The starting design is a 119-residue nanobody modelled against an 8-oxo-dGTP diphosphatase from Cyclobacteriaceae. It meets the enzyme with all three CDR loops and part of its framework.

Target sequence: MNKIIPVSCAVIFFQDKILAVRRSPQMPLAGFWEFPGGKVEKAESAQQCLQREILEELNLKIQIGNELPLSEHSYIEGITIQLIPFLAQINSGEITLLEHDKYLWLGVNELFEVNWAIADIPIVQYLKENWTELITD

Starting nanobody: EVQLVESGGGLVQPGGSLTLSCAASGSTFGIILTAWYRQAPGKKRELVAGIIDDGETFYMDSVKGRFTISRDNAKNSVYLQMNSLRAEDTAVYYCAALQRLPGPFPAYWGQGTLVTVSS

In silico complex, binder last:
Amino acid sequence: MNKIIPVSCAVIFFQDKILAVRRSPQMPLAGFWEFPGGKVEKAESAQQCLQREILEELNLKIQIGNELPLSEHSYIEGITIQLIPFLAQINSGEITLLEHDKYLWLGVNELFEVNWAIADIPIVQYLKENWTELITD
Amino acid sequence: EVQLVESGGGLVQPGGSLTLSCAASGSTFGIILTAWYRQAPGKKRELVAGIIDDGETFYMDSVKGRFTISRDNAKNSVYLQMNSLRAEDTAVYYCAALQRLPGPFPAYWGQGTLVTVSS
């Protein structure tokens, strides 16, 4: 059998930049940067998951935009992680780091100045290659 | 890092029951899934059952209705209740866990516990 576990993440953009967050010292692999998000639970959509996770992690309400290309990877036989990234904008709130220890707003030329989690790198590469279409207003 | 230790394997007659336990220790925060696999001699290891952090469970077809996976969060343990055992269930059973970390989702494996079903 093959079990698919959906995980969503948010590419939150503002003023020609995207939001990256850093894992805290208490987390495994501390110091790596990622897009915020989490596992999609049984009774919710990927978008509902993302709104819940971003509120829990950052104290923000977001408006979810276009889905970006998803990626799949099997880290353990018979189980596939499906990473579903979405563009998003802040509707309300001020960033409060409830789980992560640092954040940065990164422009296109700054994207690779931080140590991204490996799973996020394909998303970052896609953003760099499509930046004007996706991020620049 | 996560360590997984299986227990509860043994010899049982057809139709009998066993309960396997998987105890997790170490840096267990962020485990999103714990699963049981089995490997019979000369066969590929196969996924038997799993439990997700939201409580959802799933089973391979041949064990549905006979096996039940459950979790005790206070003990950091996952259990596989195996009922109506058959000779084809004979295998080494492995516990595995998948953890959400930055970058890869690392998988951890126990060393296995042998289950033998024979007359």

CDR3 lies against target Pro28, Leu29, Tyr75 and Ile81, while CDR2 forms salt bridges with target Lys3 and Lys39. CDR1 touches target Ile5 and Ile79, and the framework rests on target Met1 and Ile76.

Numbering is sequential along each chain rather than following an antibody scheme, and residues belong to the nanobody unless marked as the target's. All structures and outcomes here are predictions, with no binding measurements behind them. Each candidate is built on, and compared with, the best design so far, called the baseline.

## Candidate 1: Position 102

Pro102 in CDR3 nestles against target Arg23, Leu29, Phe32 and Ala117. What does p.Pro102Gly do?

Result: The substitution is predicted to be neutral and is not kept. The ring's packing disappears, but the glycine backbone hydrogen-bonds to target Glu34 and Pro104 reaches target Leu29, perhaps an even trade.

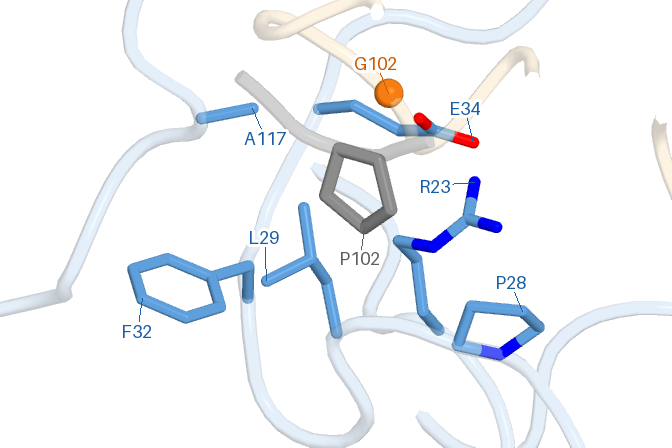
p.Pro102Gly near target Arg23, Leu29 and Glu34, with the old side chain gray, the new residue orange and the target's residues blue. The close-ups each come from a single predicted structure, whose polar contacts are dashed; some don't hold up in repeat predictions, and the text doesn't count them.

## Candidate 2: Position 105

How does p.Phe105Leu fare, replacing a CDR3 ring that contacts target Tyr75 and Ile81?

Result: It ranks about the same, so the baseline stands. Leu105 moves to target Leu29 while Leu101 takes over target Ile81, suggesting that the loop can compensate.

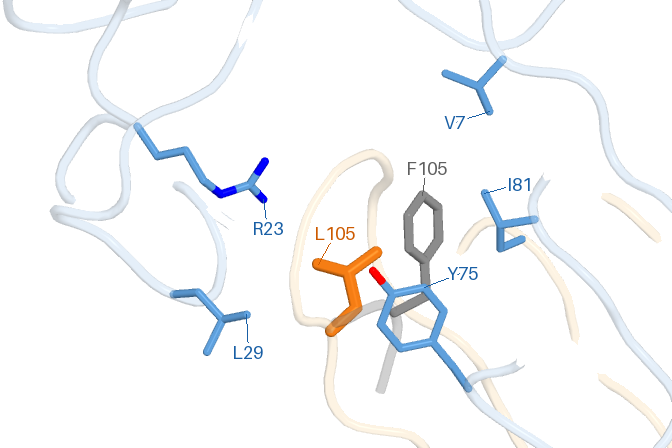
p.Phe105Leu beside target Leu29, Tyr75 and Ile81.

## Candidate 3: Positions 53 and 101

Asp53 in CDR2 forms a salt bridge with target Lys39, and Leu101 in CDR3 touches target Pro28 and Leu29. What follows from p.Asp53Pro plus p.Leu101Met?

Result: The pair ranks worse and is dropped. Methionine keeps leucine's partners, whereas proline makes no stable contact. That points toward position 53, though neither substitution is tested alone.

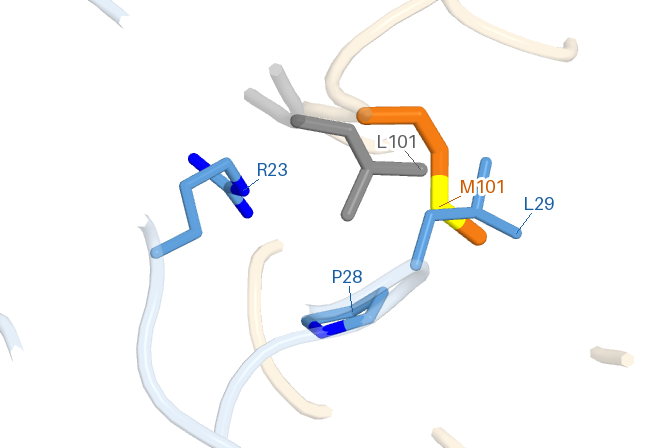
p.Leu101Met beside target Arg23, Pro28 and Leu29.

## Candidate 4: Positions 103 and 104

In CDR3, Gly103 grazes target Tyr75 and Ala117 through Ala119, while Pro104 rests on target Tyr75 and Ile118. What about p.Gly103Leu with p.Pro104Asp?

Result: This candidate is superior by the score and becomes the baseline. Both new residues only brush the enzyme, so the benefit may be indirect. Phe29 gains target Met27, Arg100 gains target Leu29, and Glu56 replaces Asp53 in bridging to target Lys39.

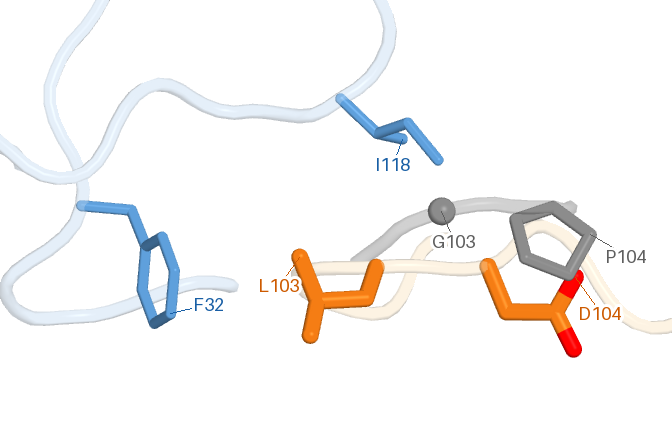
p.Gly103Leu and p.Pro104Asp near target Phe32 and Ile118, with the old binder overlaid on the new pose.

## Candidate 5: Positions 102 and 105

Pro102 now touches target Leu29 and Phe32 and shares a backbone hydrogen bond with target Ile118. Phe105 contacts target Tyr75, Ile118 and Ala119. How do p.Pro102Gly and p.Phe105Leu fare together?

Result: The combination ranks lower and is set aside. The pose shifts, leaving Gly102 with little contact and Leu105 against target Tyr75 and Ile81. Phe29 loses target Met27 and Pro28, but this comparison cannot separate the substitutions' effects.

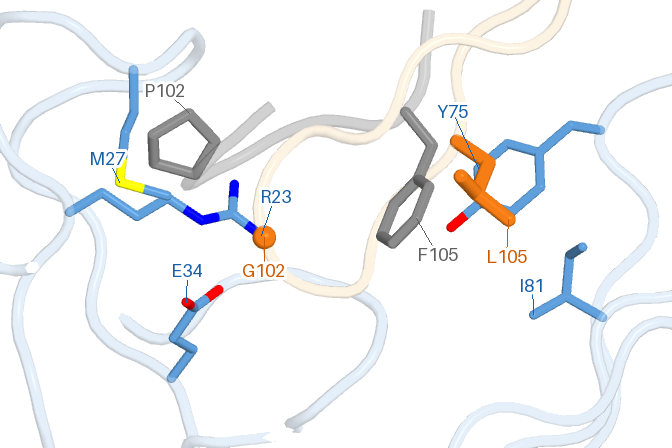
p.Pro102Gly and p.Phe105Leu near target Arg23, Glu34, Tyr75 and Ile81, with the old binder overlaid on the new pose.

## Candidate 6: Position 58

Phe58 in CDR2 lies against target Met1 and Lys3. What happens when p.Phe58Asp puts an acid there?

Result: It is computed to be strongly unfavorable, and Phe58 stays. Aspartate still touches target Met1 and gains a salt bridge with target Lys3, which apparently cannot replace the ring's broad nonpolar surface.

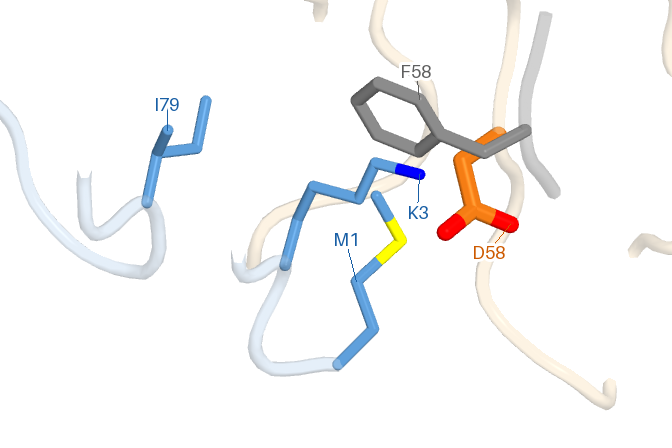
p.Phe58Asp beside target Met1, Lys3 and Ile79.

## Candidate 7: Position 102

Pro102 still contacts target Leu29, Phe32 and Ile118. What does p.Pro102Gly do alone on this baseline?

Result: It ranks higher and is carried forward. Glycine merely skims target Arg23 and Glu34, but the pose shifts. Leu103 now fits against target Cys9, Gly37 and Leu83, Asp104 pairs with target Arg23, and Arg100 pairs with target Glu53 and Glu57.

Glycine's flexibility probably lets its new neighbors settle, which would explain why it is neutral in the starting loop. Candidate 5 differs only by Leu105, which implicates that leucine in its lower rank.

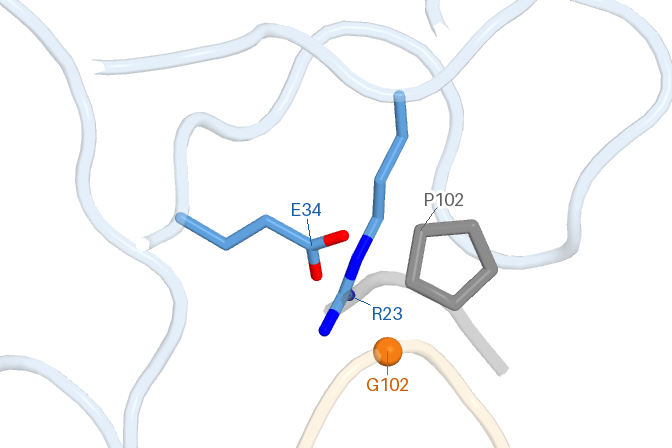
p.Pro102Gly near target Arg23 and Glu34, with the old binder overlaid on the new pose.

## Candidate 8: Position 105

Phe105 now sits among target Val7, Tyr75 and Ile81. How does p.Phe105Met compare?

Result: Methionine is inferior by the score and is not kept. It misses target Val7, and Arg100 loses its salt bridge with target Glu53. In this pose, a rigid ring seems to fill the site better than an aliphatic chain.

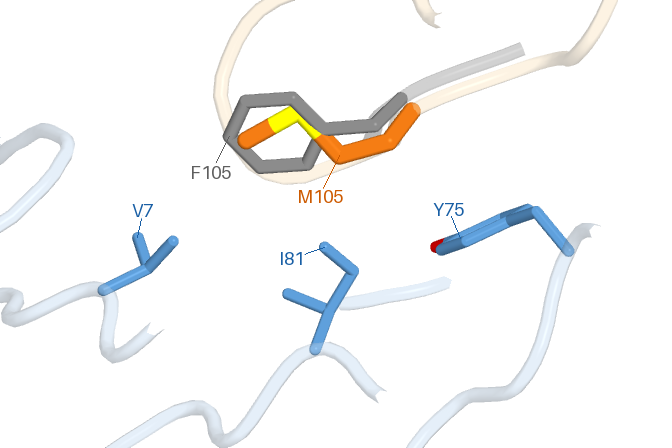
p.Phe105Met among target Val7, Tyr75 and Ile81.

## Candidate 9: Positions 58 and 107

Phe58 covers target Met1 and Lys3, and Ala107 in CDR3 touches target Ile76. What comes of p.Phe58Asp with p.Ala107Asp?

Result: The pair ranks far worse and is discarded. The nanobody cannot be placed reliably, so its contacts are unknown. Adding charge at both packing sites is a plausible cause.

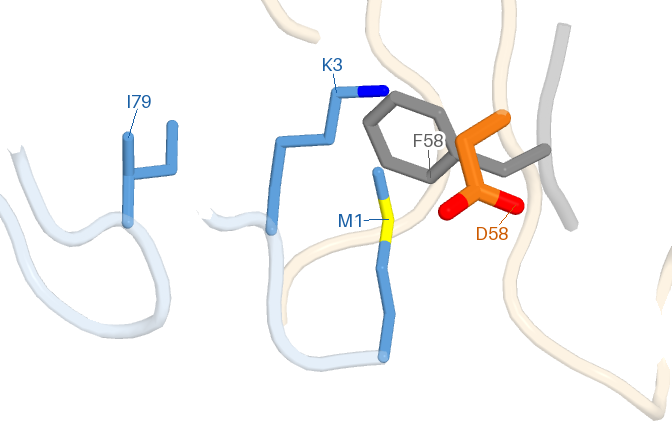
p.Phe58Asp with target Met1, Lys3 and Ile79.

## Candidate 10: Positions 52 and 101

Ile52 in CDR2 touches target Ile5. Leu101 lies against target Arg23, Pro28 and Leu29, its backbone hydrogen-bonded to that arginine. What do p.Ile52Glu and p.Leu101Gln do?

Result: Together they are predicted to be deleterious, and the baseline holds. Glu52 trades its packing for salt bridges with target Lys3 and Lys39. Gln101 loses target Arg23, as does the Asp104 salt bridge. Either polar replacement could be responsible.

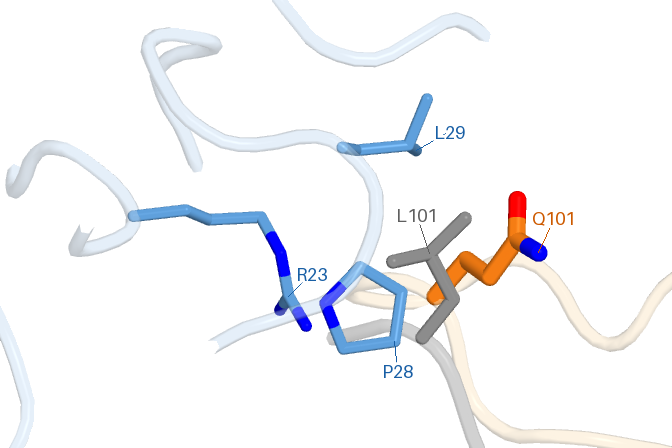
p.Leu101Gln beside target Arg23, Pro28 and Leu29.

## Candidate 11: Positions 101 and 104

Leu101 contacts target Arg23, Pro28 and Leu29. Asp104 pairs with the same arginine and hydrogen-bonds to target Tyr75 and the backbone of target Ala119. What about p.Leu101Phe plus p.Asp104Gln?

Result: The rank is essentially unchanged, and neither is adopted. Phe101 retains only target Pro28, while Gln104 lies against target Leu29, Ala117 and Ala119. New packing may offset the lost polar bonds.

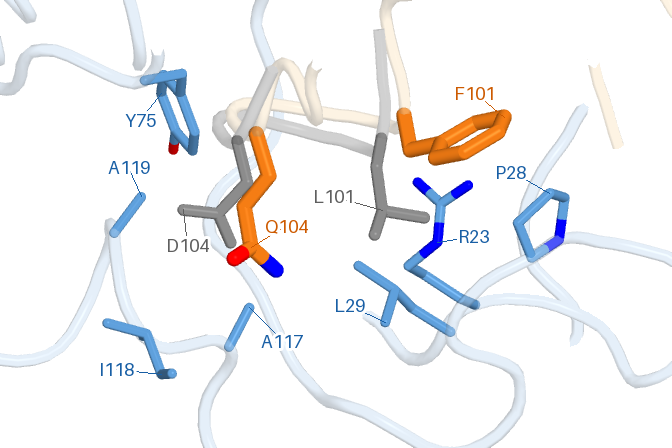
p.Leu101Phe and p.Asp104Gln near target Pro28, Leu29, Ala117 and Ala119.

## Candidate 12: Position 58

In the current pose, Phe58 still rests on target Met1 and Lys3. How does p.Phe58Asp alone fare here?

Result: It ranks lower, so phenylalanine remains. Aspartate touches only target Met1, and Ile52 slides from target Ile5 to target Lys3. Lost aromatic packing is again the likely cost.

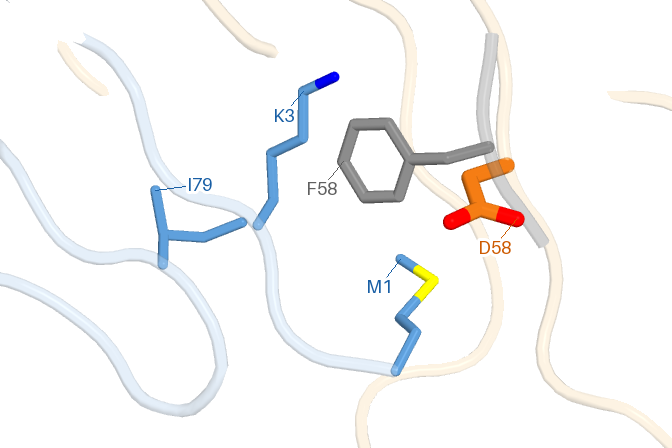
p.Phe58Asp near target Met1, Lys3 and Ile79.

## Candidate 13: Position 107

What does p.Ala107Asp do by itself, replacing a methyl group that touches target Ile76?

Result: It is predicted to be strongly deleterious and is dropped. Aspartate stays against the isoleucine, probably shedding water without finding a partner for its charge. Elsewhere, Leu103 loses target Gly37 and Asp104 loses its salt bridge.

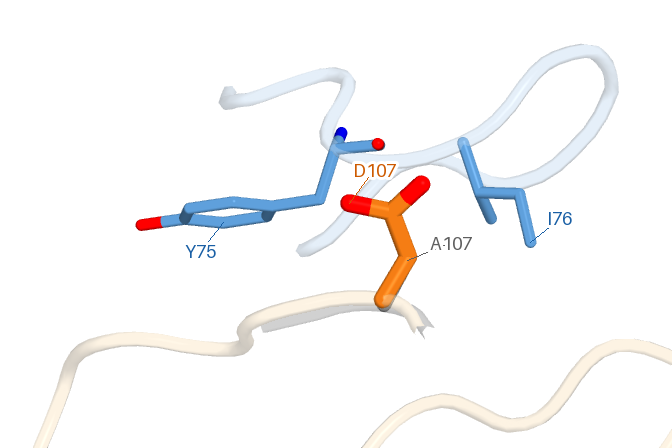
p.Ala107Asp beside target Tyr75 and Ile76.

## Candidate 14: Positions 101 and 107

Leu101 meets target Arg23, Pro28 and Leu29, and Ala107 meets target Ile76. What if p.Leu101Ile accompanies p.Ala107Asp?

Result: The pair is computed to be unfavorable and is not kept. Ile101 loses target Leu29, Asp104 loses its hydrogen bond to target Tyr75, and Asp107 again holds a charge against target Ile76. The contacts do not clearly explain why the penalty is milder than with Asp107 alone.

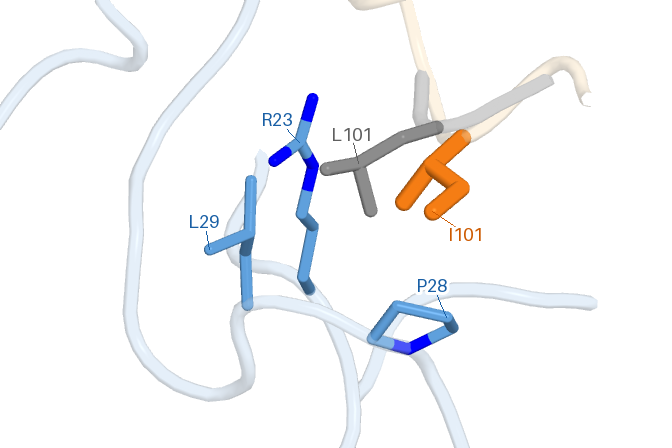
p.Leu101Ile beside target Arg23, Pro28 and Leu29.

## Candidate 15: Position 104

Asp104 makes polar contacts with target Arg23, Tyr75 and Ala119. What happens when p.Asp104Arg reverses its charge?

Result: Arginine ranks worse, leaving the baseline in place. It keeps none of those bonds and simply leans on target Tyr75. Repulsion from target Arg23, or sheer bulk, may be the cause.

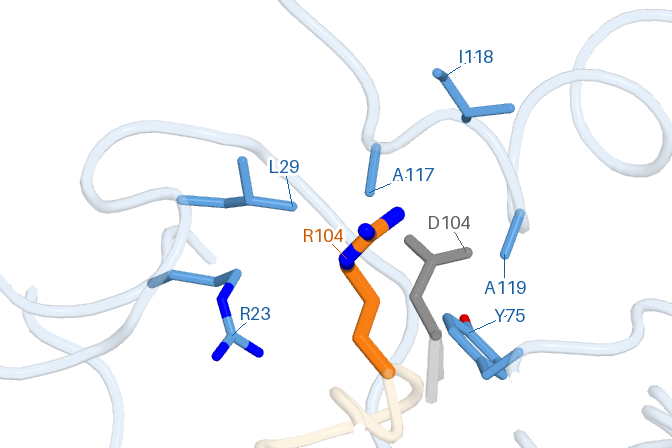
p.Asp104Arg near target Arg23, Tyr75 and Ala119.

## Candidate 16: Position 58

How does p.Phe58Ala fare, putting a small neutral side chain where the ring meets target Met1 and Lys3?

Result: Alanine is far inferior by the score and is discarded. It reaches only target Met1, and Ile52 again leaves target Ile5. Since no charge is added, the missing ring looks like the common problem at this position.

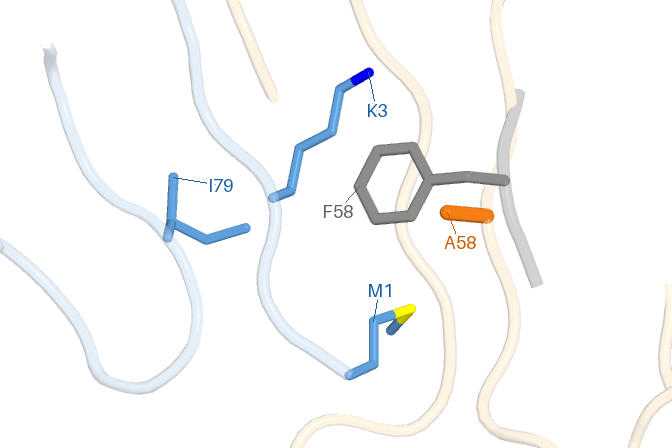
p.Phe58Ala beside target Met1, Lys3 and Ile79.

## Candidate 17: Position 104

Asp104 bonds with target Arg23, Tyr75 and Ala119. What does the nonpolar substitution p.Asp104Met do?

Result: It is predicted to be neutral, and aspartate stays. Methionine keeps only the packing against target Ala119. The polar bonds thus seem dispensable, so arginine's penalty more likely reflects its own charge or size.

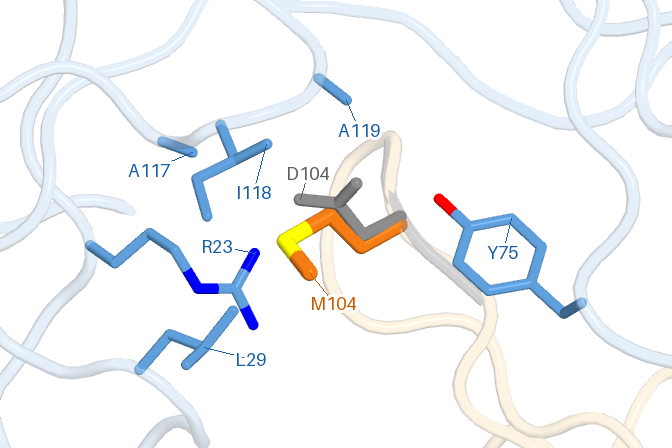
p.Asp104Met near target Arg23, Tyr75 and Ala119.

## What the predictions favor

Candidate 7 is the overall best, carrying p.Pro102Gly, p.Gly103Leu and p.Pro104Asp. It ranks far better than the starting design, and its interface is predicted with confidence.

Final nanobody: EVQLVESGGGLVQPGGSLTLSCAASGSTFGIILTAWYRQAPGKKRELVAGIIDDGETFYMDSVKGRFTISRDNAKNSVYLQMNSLRAEDTAVYYCAALQRLGLDFPAYWGQGTLVTVSS

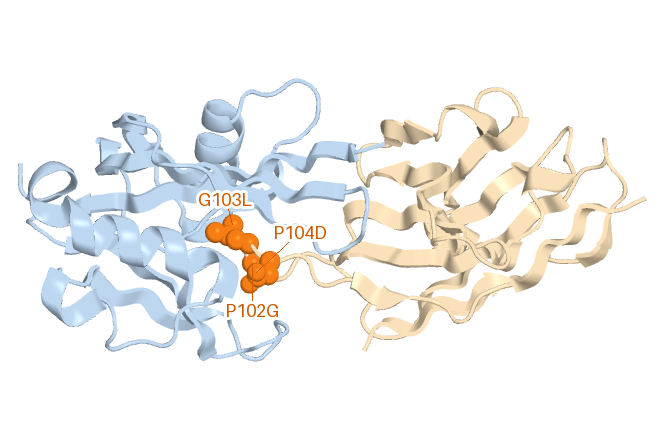
The final complex, with the target pale blue, the nanobody pale orange and the side chains that differ from the start as orange spheres.

The predictions favor nonpolar anchors: an aromatic ring at 58 against target Met1 and Lys3, another at 105 among target Val7, Tyr75 and Ile81, and a small uncharged residue at 107 against target Ile76.

In CDR3, they favor flexible Gly102 together with Leu103 and Asp104, a combination that brings the leucine against target Cys9 and Leu83. Position 104 also accepts methionine, or glutamine alongside Phe101. Ile52, Asp53 and Leu101 are reasonable to keep, although their replacements appear only in pairs.

The predictions disfavor arginine at 104, aspartate at 107 and, in the final pose, the loss of either ring. On this surface, a new salt bridge appears to be a poor trade for established hydrophobic packing.